The surface that this binder covered on bacterial NADH-quinone oxidoreductase had three parts: strands bearing aromatic and polar side chains, a helical patch displaying tryptophan, methionine and glutamate, and a long loop rich in leucine and tryptophan.

Target sequence: MPPDARLAHVRPPETSRAGGRVPAKRHPSGPPVTHRVSVTPTDAATFTRQEFGVDATVEGRALTVSLRPDQWQPFGEFARRRLGCVYFNWLSAVDWKTDGLEVLARVENLDAGVEVFMRTRLPGGQVHCPTLTSVWKGADWMERECYDMFGVVFDGHPDPRRILLSEDWVGHPLRKDWVDEGFTPYR

The starting design was a helical minibinder of 68 residues: MEKLRRKFEKVIENSKNMTLKEVLEKLLKDKREYIEFLKINGEPIDYPEIDKLLKKFIDIFLELKKKQ

The predicted pose of the binder on its target:
Amino acid sequence: MPPDARLAHVRPPETSRAGGRVPAKRHPSGPPVTHRVSVTPTDAATFTRQEFGVDATVEGRALTVSLRPDQWQPFGEFARRRLGCVYFNWLSAVDWKTDGLEVLARVENLDAGVEVFMRTRLPGGQVHCPTLTSVWKGADWMERECYDMFGVVFDGHPDPRRILLSEDWVGHPLRKDWVDEGFTPYR
Amino acid sequence: MEKLRRKFEKVIENSKNMTLKEVLEKLLKDKREYIEFLKINGEPIDYPEIDKLLKKFIDIFLELKKKQ
């Protein structure tokens, strides 16, 4: 019976198992034990619904959260601090044609084995999404990739230029309305 | 990083009848899976080096397409 049971605490890393994930080893610079967040996917969903009033669904160890763009960065901070998702896996986008772009990210509490898929639909043909670089350094490169490929503009990103295609490239080739005949801009 | 390079090489080797979109989707999928592999094994992730390699292979594909 811990005296501070009102908070989720970090648990020891899981043992290695074949066919699943190998627990990440603690790096020497990892947080102290008292700062670790221990949370189940069900608890994460409950906390998310309470804090943001949004749809949150659980499947296995994965929590999926649908957010408005104005909730994107605050939820990122919540996921990192309250849900213990210090690890940034990836960020990308989906092009829903006339329904616009959707930005998706996956972050993880490696110690608790909780995955969070956070998603936000950009309304009305909007391409602006708040940056997550203030929450996770790992978002930097993935947001540049997302801009390069899909044309999402990440507000507040420190260096929002293309990273994969040339600076003079025209268009965003993973968009559904992009035509392959046009990917050679100097022809 | 050698594992990722070999995957990118295979995409380019098999790219003769592929569009840029298809090649990008495969390369980016391989990048994501490699990042997951590093995470599972507790390895650090060098995003600049991964993207530098990816950029190299995108450029290789674009050069091949120009010769068609």
């Amino acid at each position: 019976m811990p005296p501070d049971a009102r908070l989720a605490h970090v648990r020891p890393p899981e043992t290695s198992r074949a066919g699943g994930r190998v627990p990440a080893k603690r790096h020497p610079s990892g947080p102290p034990v008292t700062h670790r967040v221990s949370v189940t996917p069900t608890d994460a969903a409950t906390f998310t619904r309470q804090e943001f009033g949004v749809d949150a669904t659980v499947e296995g160890r994965a929590l999926t959260v649908s957010l408005r763009p104005d909730q994107w960065q605050p939820f990122g901070e919540f996921a990192r601090r309250r849900l213990g998702c210090v690890y940034f896996n990836w960020l990308s986008a989906v092009d829903w044609k006339t329904d616009g772009l959707e930005v998706l990210a996956r972050v993880e509490n490696l110690d608790a084995g909780v995955e969070v898929f956070m998603r936000t639909r950009l309304p009305g043909g909007q391409v602006h999404c708040p940056t997550l670089t203030s929450v996770w350094k790992g978002a930097d490169w993935m947001e540049r990739e997302c801009y390069d490929m899909f044309g999402v503009v990440f507000d507040g990103h420190p260096d929002p230029r293309r990273i994969l295609l040339s600076e003079d490239w025209v268009g965003h080739p993973l968009r559904k309305d992009w035509v392959d005949e046009g990917f050679t801009p100097y022809r | 990083m050698e594992k990722l390079r070999r995957k990118f090489e295979k995409v380019i080797e098999n790219s003769k009848n592929m569009t840029l979109k298809e090649v990008l989707e495969k390369l980016l999928k391989d990048k994501r899976e490699y990042i997951e592999f590093l995470k599972i094994n507790g390895e650090p992730i060098d995003y600049p080096e991964i993207d530098k390699l990816l950029k190299k292979f995108i450029d290789i594909f674009l050069e091949l397409k120009k010769k068609q």

Its second helix ran from the target's loop, at Trp169 and Leu174, past Met149 and Glu145 to the strand residues Trp90 and Tyr87. Its third helix lay across the target's Trp141, Leu164 and Trp169. All structures and outcomes were computed rather than measured, with each effect judged by comparing predicted interfaces. Every step was made on the best design so far, called the current lead, and compared with it.

The first step, Y47W in the binder's third helix, gave a far better predicted binder. Tyr47 had rested against the target's Trp141, whereas the new tryptophan also reached Gly138 and Met142. A glycine leaves room on a helix surface for a flat ring, and fuller coverage of this patch probably helped. The pose shifted as well, and the binder's Leu20 lost contact with the target's Trp178, so the gain may not have been purely local. The edit was carried forward.

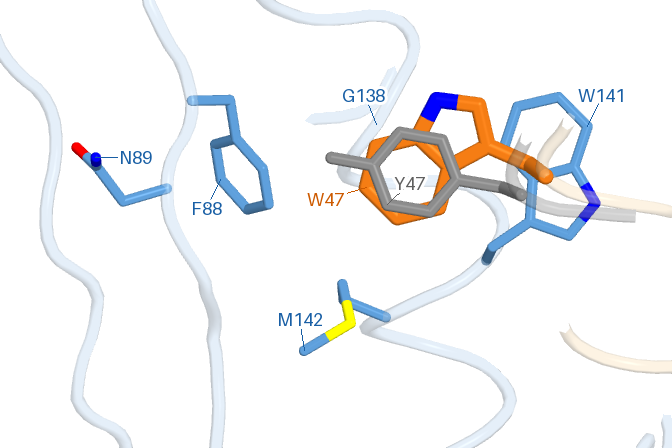
Y47W is shown beside the target's Gly138, Trp141 and Met142, with the old side chain gray, the new one orange and target residues blue. Dashes in these pictures mark polar contacts in a single prediction; the text counts only contacts that most of the models share.

R32M and K39M, made together in the second helix, lowered predicted affinity. Met32 settled against the target's Trp90, which the arginine had only grazed, and Met39 kept the lysine's contact with Tyr87 while adding Asn89, in a shifted pose. Closer packing was thus not enough. Removing positive charge near the target's acidic Glu108 may have been costly, but the effects of the two edits could not be separated, and both were dropped.

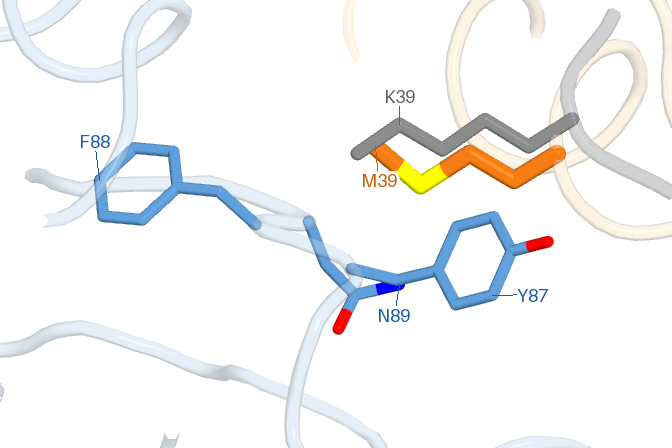
K39M is shown with the target's Tyr87, Phe88 and Asn89.

In the loop between the two contacting helices, E43I was predicted to be tolerated, without benefit. Neither glutamate nor isoleucine made a lasting contact with the target. The binder's nearby Ile45 came to rest on the target's Tyr87, to no evident effect, and the current lead stood.

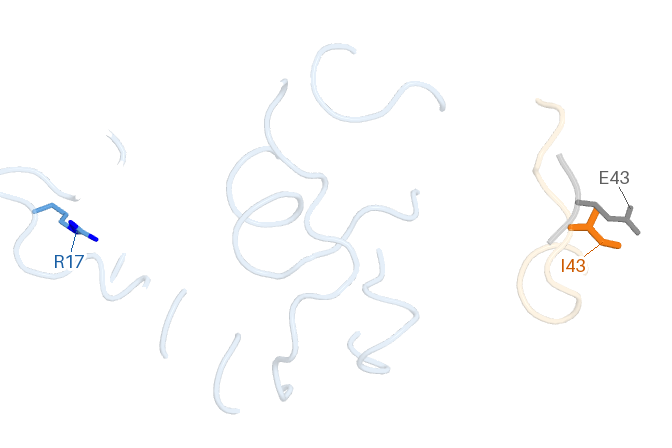
E43I is shown with the target's Arg17.

The next step combined K29A and I35M in the second helix, and it outperformed the current lead in silico. Position 29 had no stable target contact before or after. Ile35 had brushed the target's Asn89, and Met35 brushed both Asn89 and Tyr87. Such faint contacts did not explain the gain. Alanine favors helices and methionine adapts readily to an uneven surface, but neither edit was tested alone. Both joined Trp47 in the current lead.

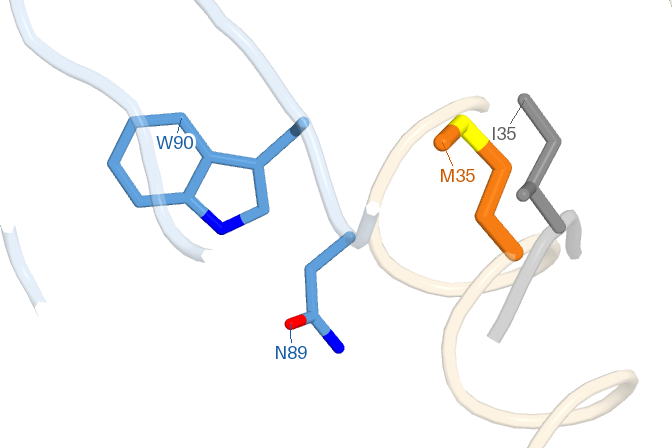
I35M is shown beside the target's Asn89 and Trp90.

Predicted affinity was about the same after K21R, early in the second helix. Lys21 had lain against the target's Leu174 and donated a hydrogen bond to the backbone of Arg175. Arginine did both and also bonded to the backbone of Leu174. Elsewhere, the binder's Glu25 parted from Leu174, and Trp47 from the target's Phe88, which it touched in the current lead. These losses may have offset the new bond, and lysine was retained.

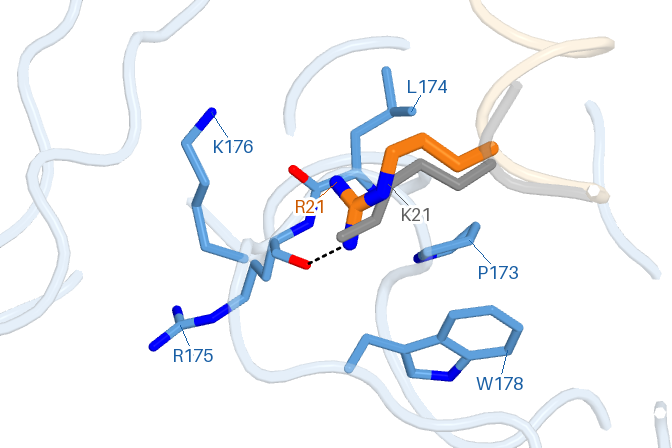
K21R is shown with the target's Pro173, Leu174 and Arg175.

W47Y, which restored the original tyrosine, made no appreciable difference in silico. The pose shifted, and the tyrosine now met the target's Gly138, Trp141 and Met142, missing only Phe88 among the tryptophan's partners. In the starting design it had reached Trp141 alone. The earlier gain therefore seemed to reflect coverage of the helical patch, which either ring could supply in a binder carrying Ala29 and Met35. The current lead kept Trp47.

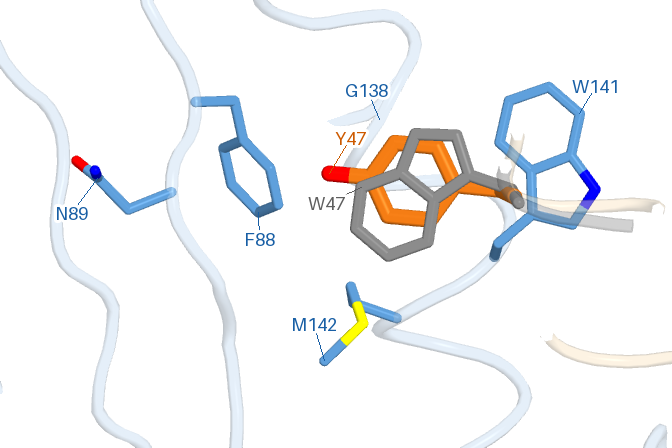
W47Y is shown with the target's Phe88, Gly138, Trp141 and Met142.

With I58G in the third helix, the design was expected to be a much weaker binder. Ile58 had pressed against the target's Leu164, which glycine could scarcely reach. The binder moved, bringing its Leu24 onto Leu164, but its Lys55 lost a hydrogen bond to that residue's backbone. The likely cost was the loss of hydrophobic bulk at this leucine, perhaps compounded by glycine's tendency to loosen a helix. The edit was discarded.

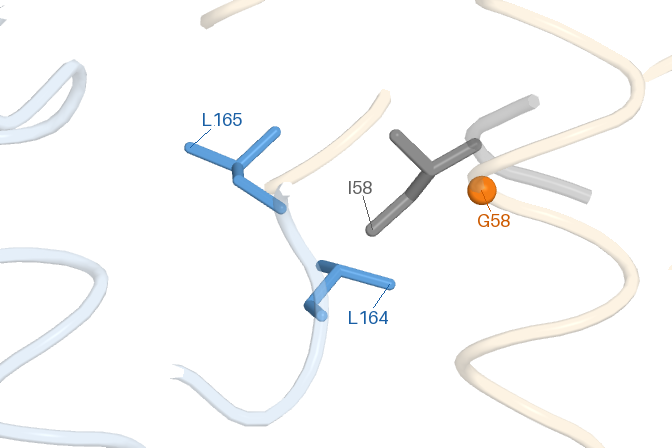
I58G is shown beside the target's Leu164 and Leu165.

I45L, in the binder's connecting loop, was predicted to be neutral. Isoleucine and leucine each made only glancing contact with the target's Tyr87. Moving a branch on a side chain so lightly engaged presumably changed little, and Ile45 stayed.

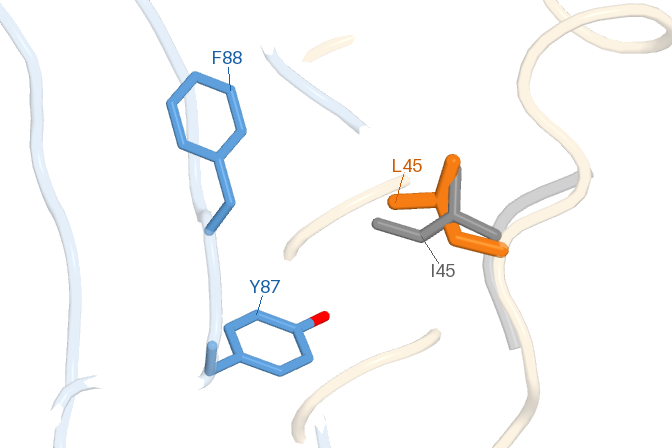
I45L is shown with the target's Tyr87 and Phe88.

L24K in the second helix and L62F in the third together produced a far poorer predicted binder. Leu24 had sat against the target's Met149 and Pro173, and Leu62 against Trp169. The variant could not be placed reliably on the target, so its contacts were unknown. A charge in the nonpolar site at position 24 was a plausible cause, as was crowding by the larger ring at position 62. Neither could be singled out, and both leucines were kept.

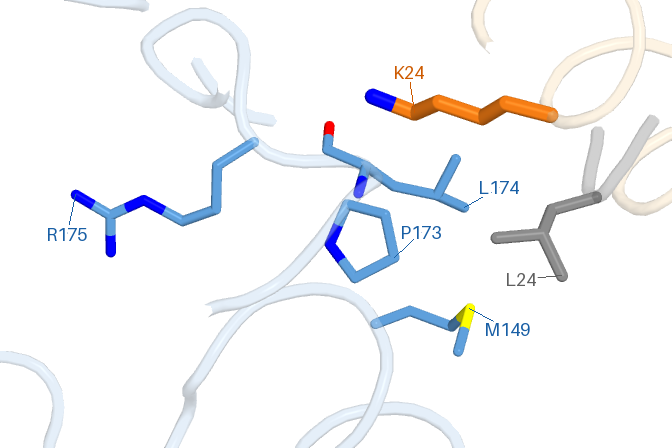
L24K is shown with the variant laid onto the earlier design's pose, near the target's Met149, Pro173 and Leu174.

Near the binder's C terminus, K67R left predicted affinity essentially unchanged. Neither side chain engaged the target consistently, and the positive charge was conserved. The binder's Trp47 again lost touch with the target's Phe88, which suggested that this contact mattered little. The edit was not adopted.

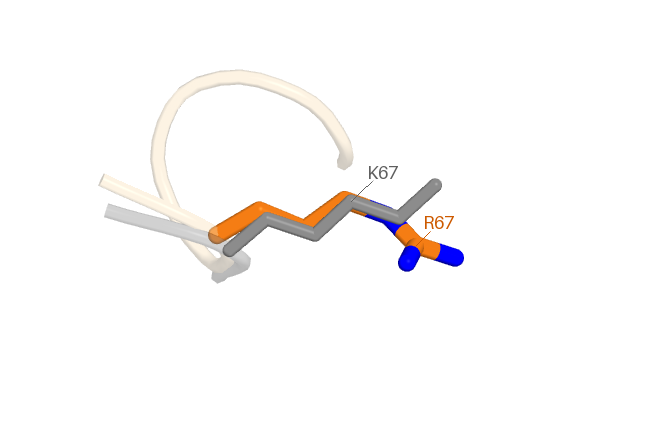
K67R is shown with no target residue close enough to be drawn.

A step pairing L20V with E25A in the second helix performed on a par with the current lead in silico. Leu20 had touched the target's Trp169 and formed a backbone hydrogen bond to Asp180. Valine kept Trp169 and added Trp178, without that bond, while Ala25 only skimmed Leu174, on which the glutamate had rested. The binder's Lys21 traded Leu174 for Asp180, and its Leu24 drew away from Met149. The target's loop appeared to accept several arrangements about equally, and neither edit was carried forward.

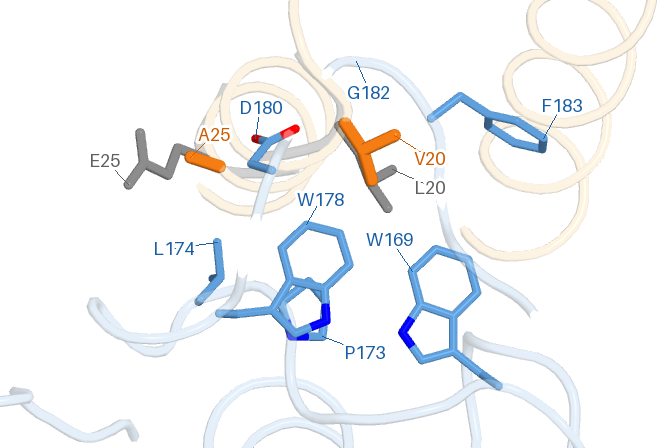
L20V and E25A are shown with the target's Trp169, Leu174, Trp178 and Asp180.

L20F was likewise predicted to be tolerated, with no clear gain. Phenylalanine preserved the leucine's contact with the target's Trp169 and the backbone bond to Asp180, and it extended to Leu165, Pro173, Trp178 and Phe183, while the binder's Trp47 left Phe88. An aromatic ring is chemically well suited to such nonpolar surroundings, and the contacts did not explain why the broader packing brought no advantage. Leu20 remained.

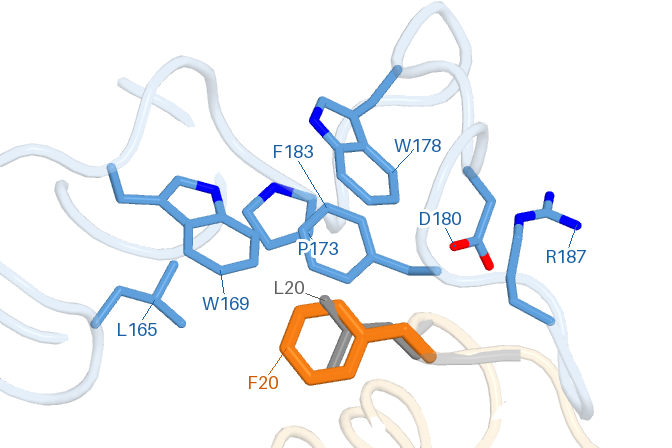
L20F is shown among the target's Leu165, Trp169, Pro173, Trp178 and Phe183.

After K66Q, late in the third helix, the design was neither a better nor a poorer predicted binder. Lys66 had touched the target's Tyr186 in the starting design but had no regular partner in the current lead, and glutamine found none either. A new contact between the binder's Leu24 and the target's Leu174 made no evident difference, and the edit was set aside.

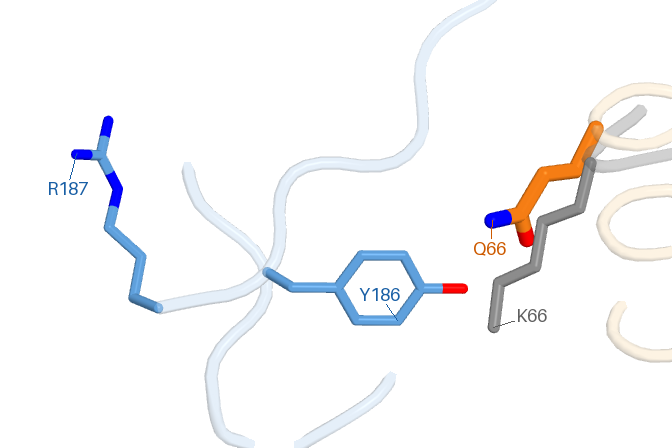
K66Q is shown with the target's Tyr186 and Arg187.

E25K reversed a charge in the second helix, and predicted affinity held steady. Lysine lay against the target's Leu174 as glutamate had, although the binder's Lys21 lost its packing there. Both side chains have a hydrocarbon stem that can lean on a leucine, which may be why the charge at the tip mattered so little. The current lead was unchanged.

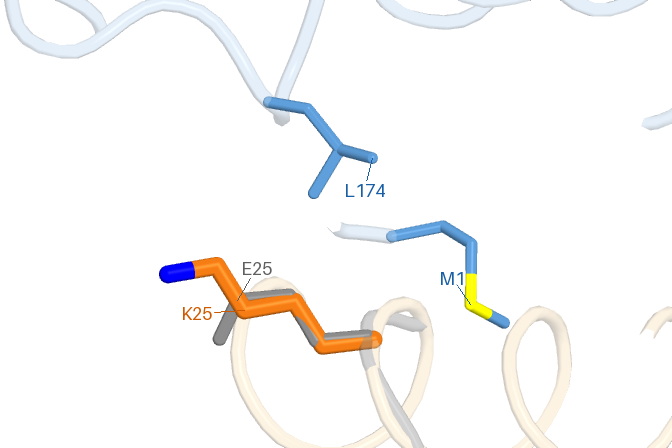
E25K is shown with the target's Leu174 and Met1.

At the same position, E25L was expected to bind about as well as the current lead. Leucine simply took over the glutamate's contact with the target's Leu174. Since a wholly nonpolar side chain did no better than either charged one, position 25 probably contributed little to the interface. Glu25 was kept.

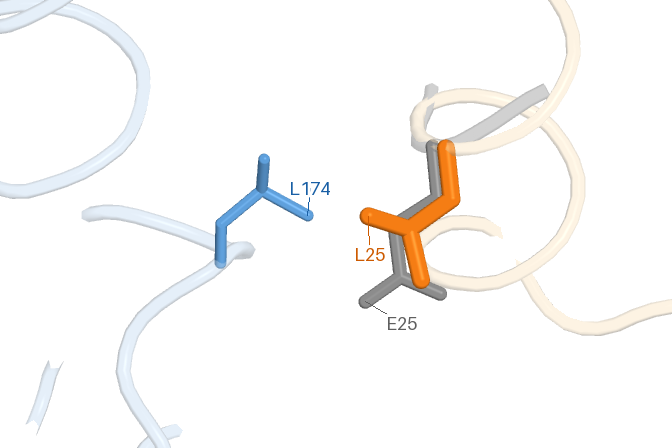
E25L is shown beside the target's Leu174.

K39E, a charge reversal toward the end of the second helix, was predicted to be severely damaging. Lys39 had rested on the target's Tyr87 and Leu110 and formed a salt bridge with Glu108, despite lying near Arg61. In a shifted pose, glutamate found a hydrogen bond to Asn89 and a salt bridge with Arg106, but it gave up the packing and brought a negative charge close to Glu108. The binder's Trp47 also lost Phe88. The new polar contacts apparently could not repay these losses, a reading consistent with the setback in the step that included K39M. Lysine stayed.

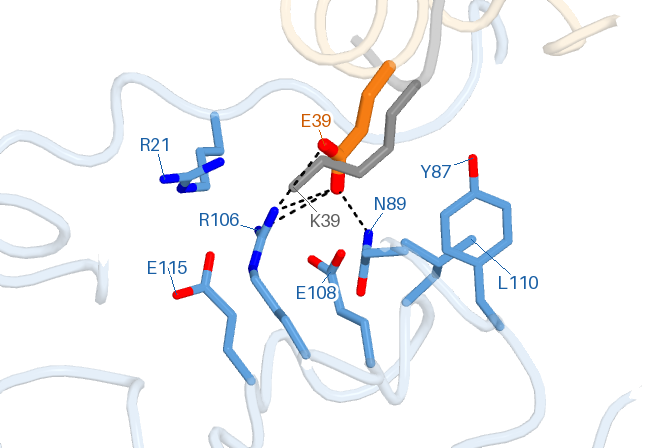
K39E is shown with the target's Tyr87, Asn89, Arg106, Glu108 and Leu110.

The best design overall carried Y47W, K29A and I35M. It was a far better predicted binder than the starting design, and its interface was modelled with confidence.

Final sequence: MEKLRRKFEKVIENSKNMTLKEVLEKLLADKREYMEFLKINGEPIDWPEIDKLLKKFIDIFLELKKKQ

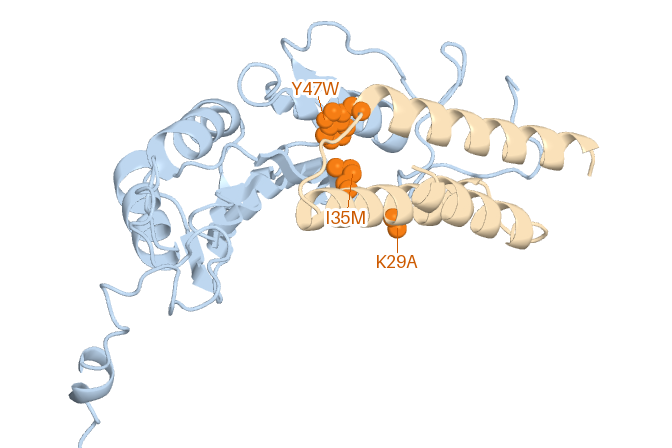
The whole final complex is shown with the target pale blue, the binder pale orange and the side chains that differ from the start as orange spheres.

Taken together, the predictions favored a binder that engaged all three parts of the surface. At the helical patch, they favored an aromatic ring at binder position 47 covering the target's Gly138, Trp141 and Met142. Tryptophan achieved this in both backgrounds, and tyrosine did so alongside Ala29 and Met35, which were advantageous as a pair. At the strands, they favored lysine at position 39, with its stem on Tyr87 and Leu110 and its charge at Glu108. At the loop, they favored a substantial hydrophobic side chain at position 58 against Leu164 and, on the evidence of a joint edit, leucines at 24 and 62 against Met149, Pro173 and Trp169. The binder's Leu28, Lys31, Leu54 and Lys55 also lined the interface but were never varied.

Binder positions 20, 21, 25, 43, 45, 66 and 67 accepted the replacements tried without predicted gain, even where contacts were added. The predictions argued most strongly against glycine at 58, an acidic residue at 39, and lysine at 24 combined with phenylalanine at 62, and less strongly against exchanging both Arg32 and Lys39 for methionine.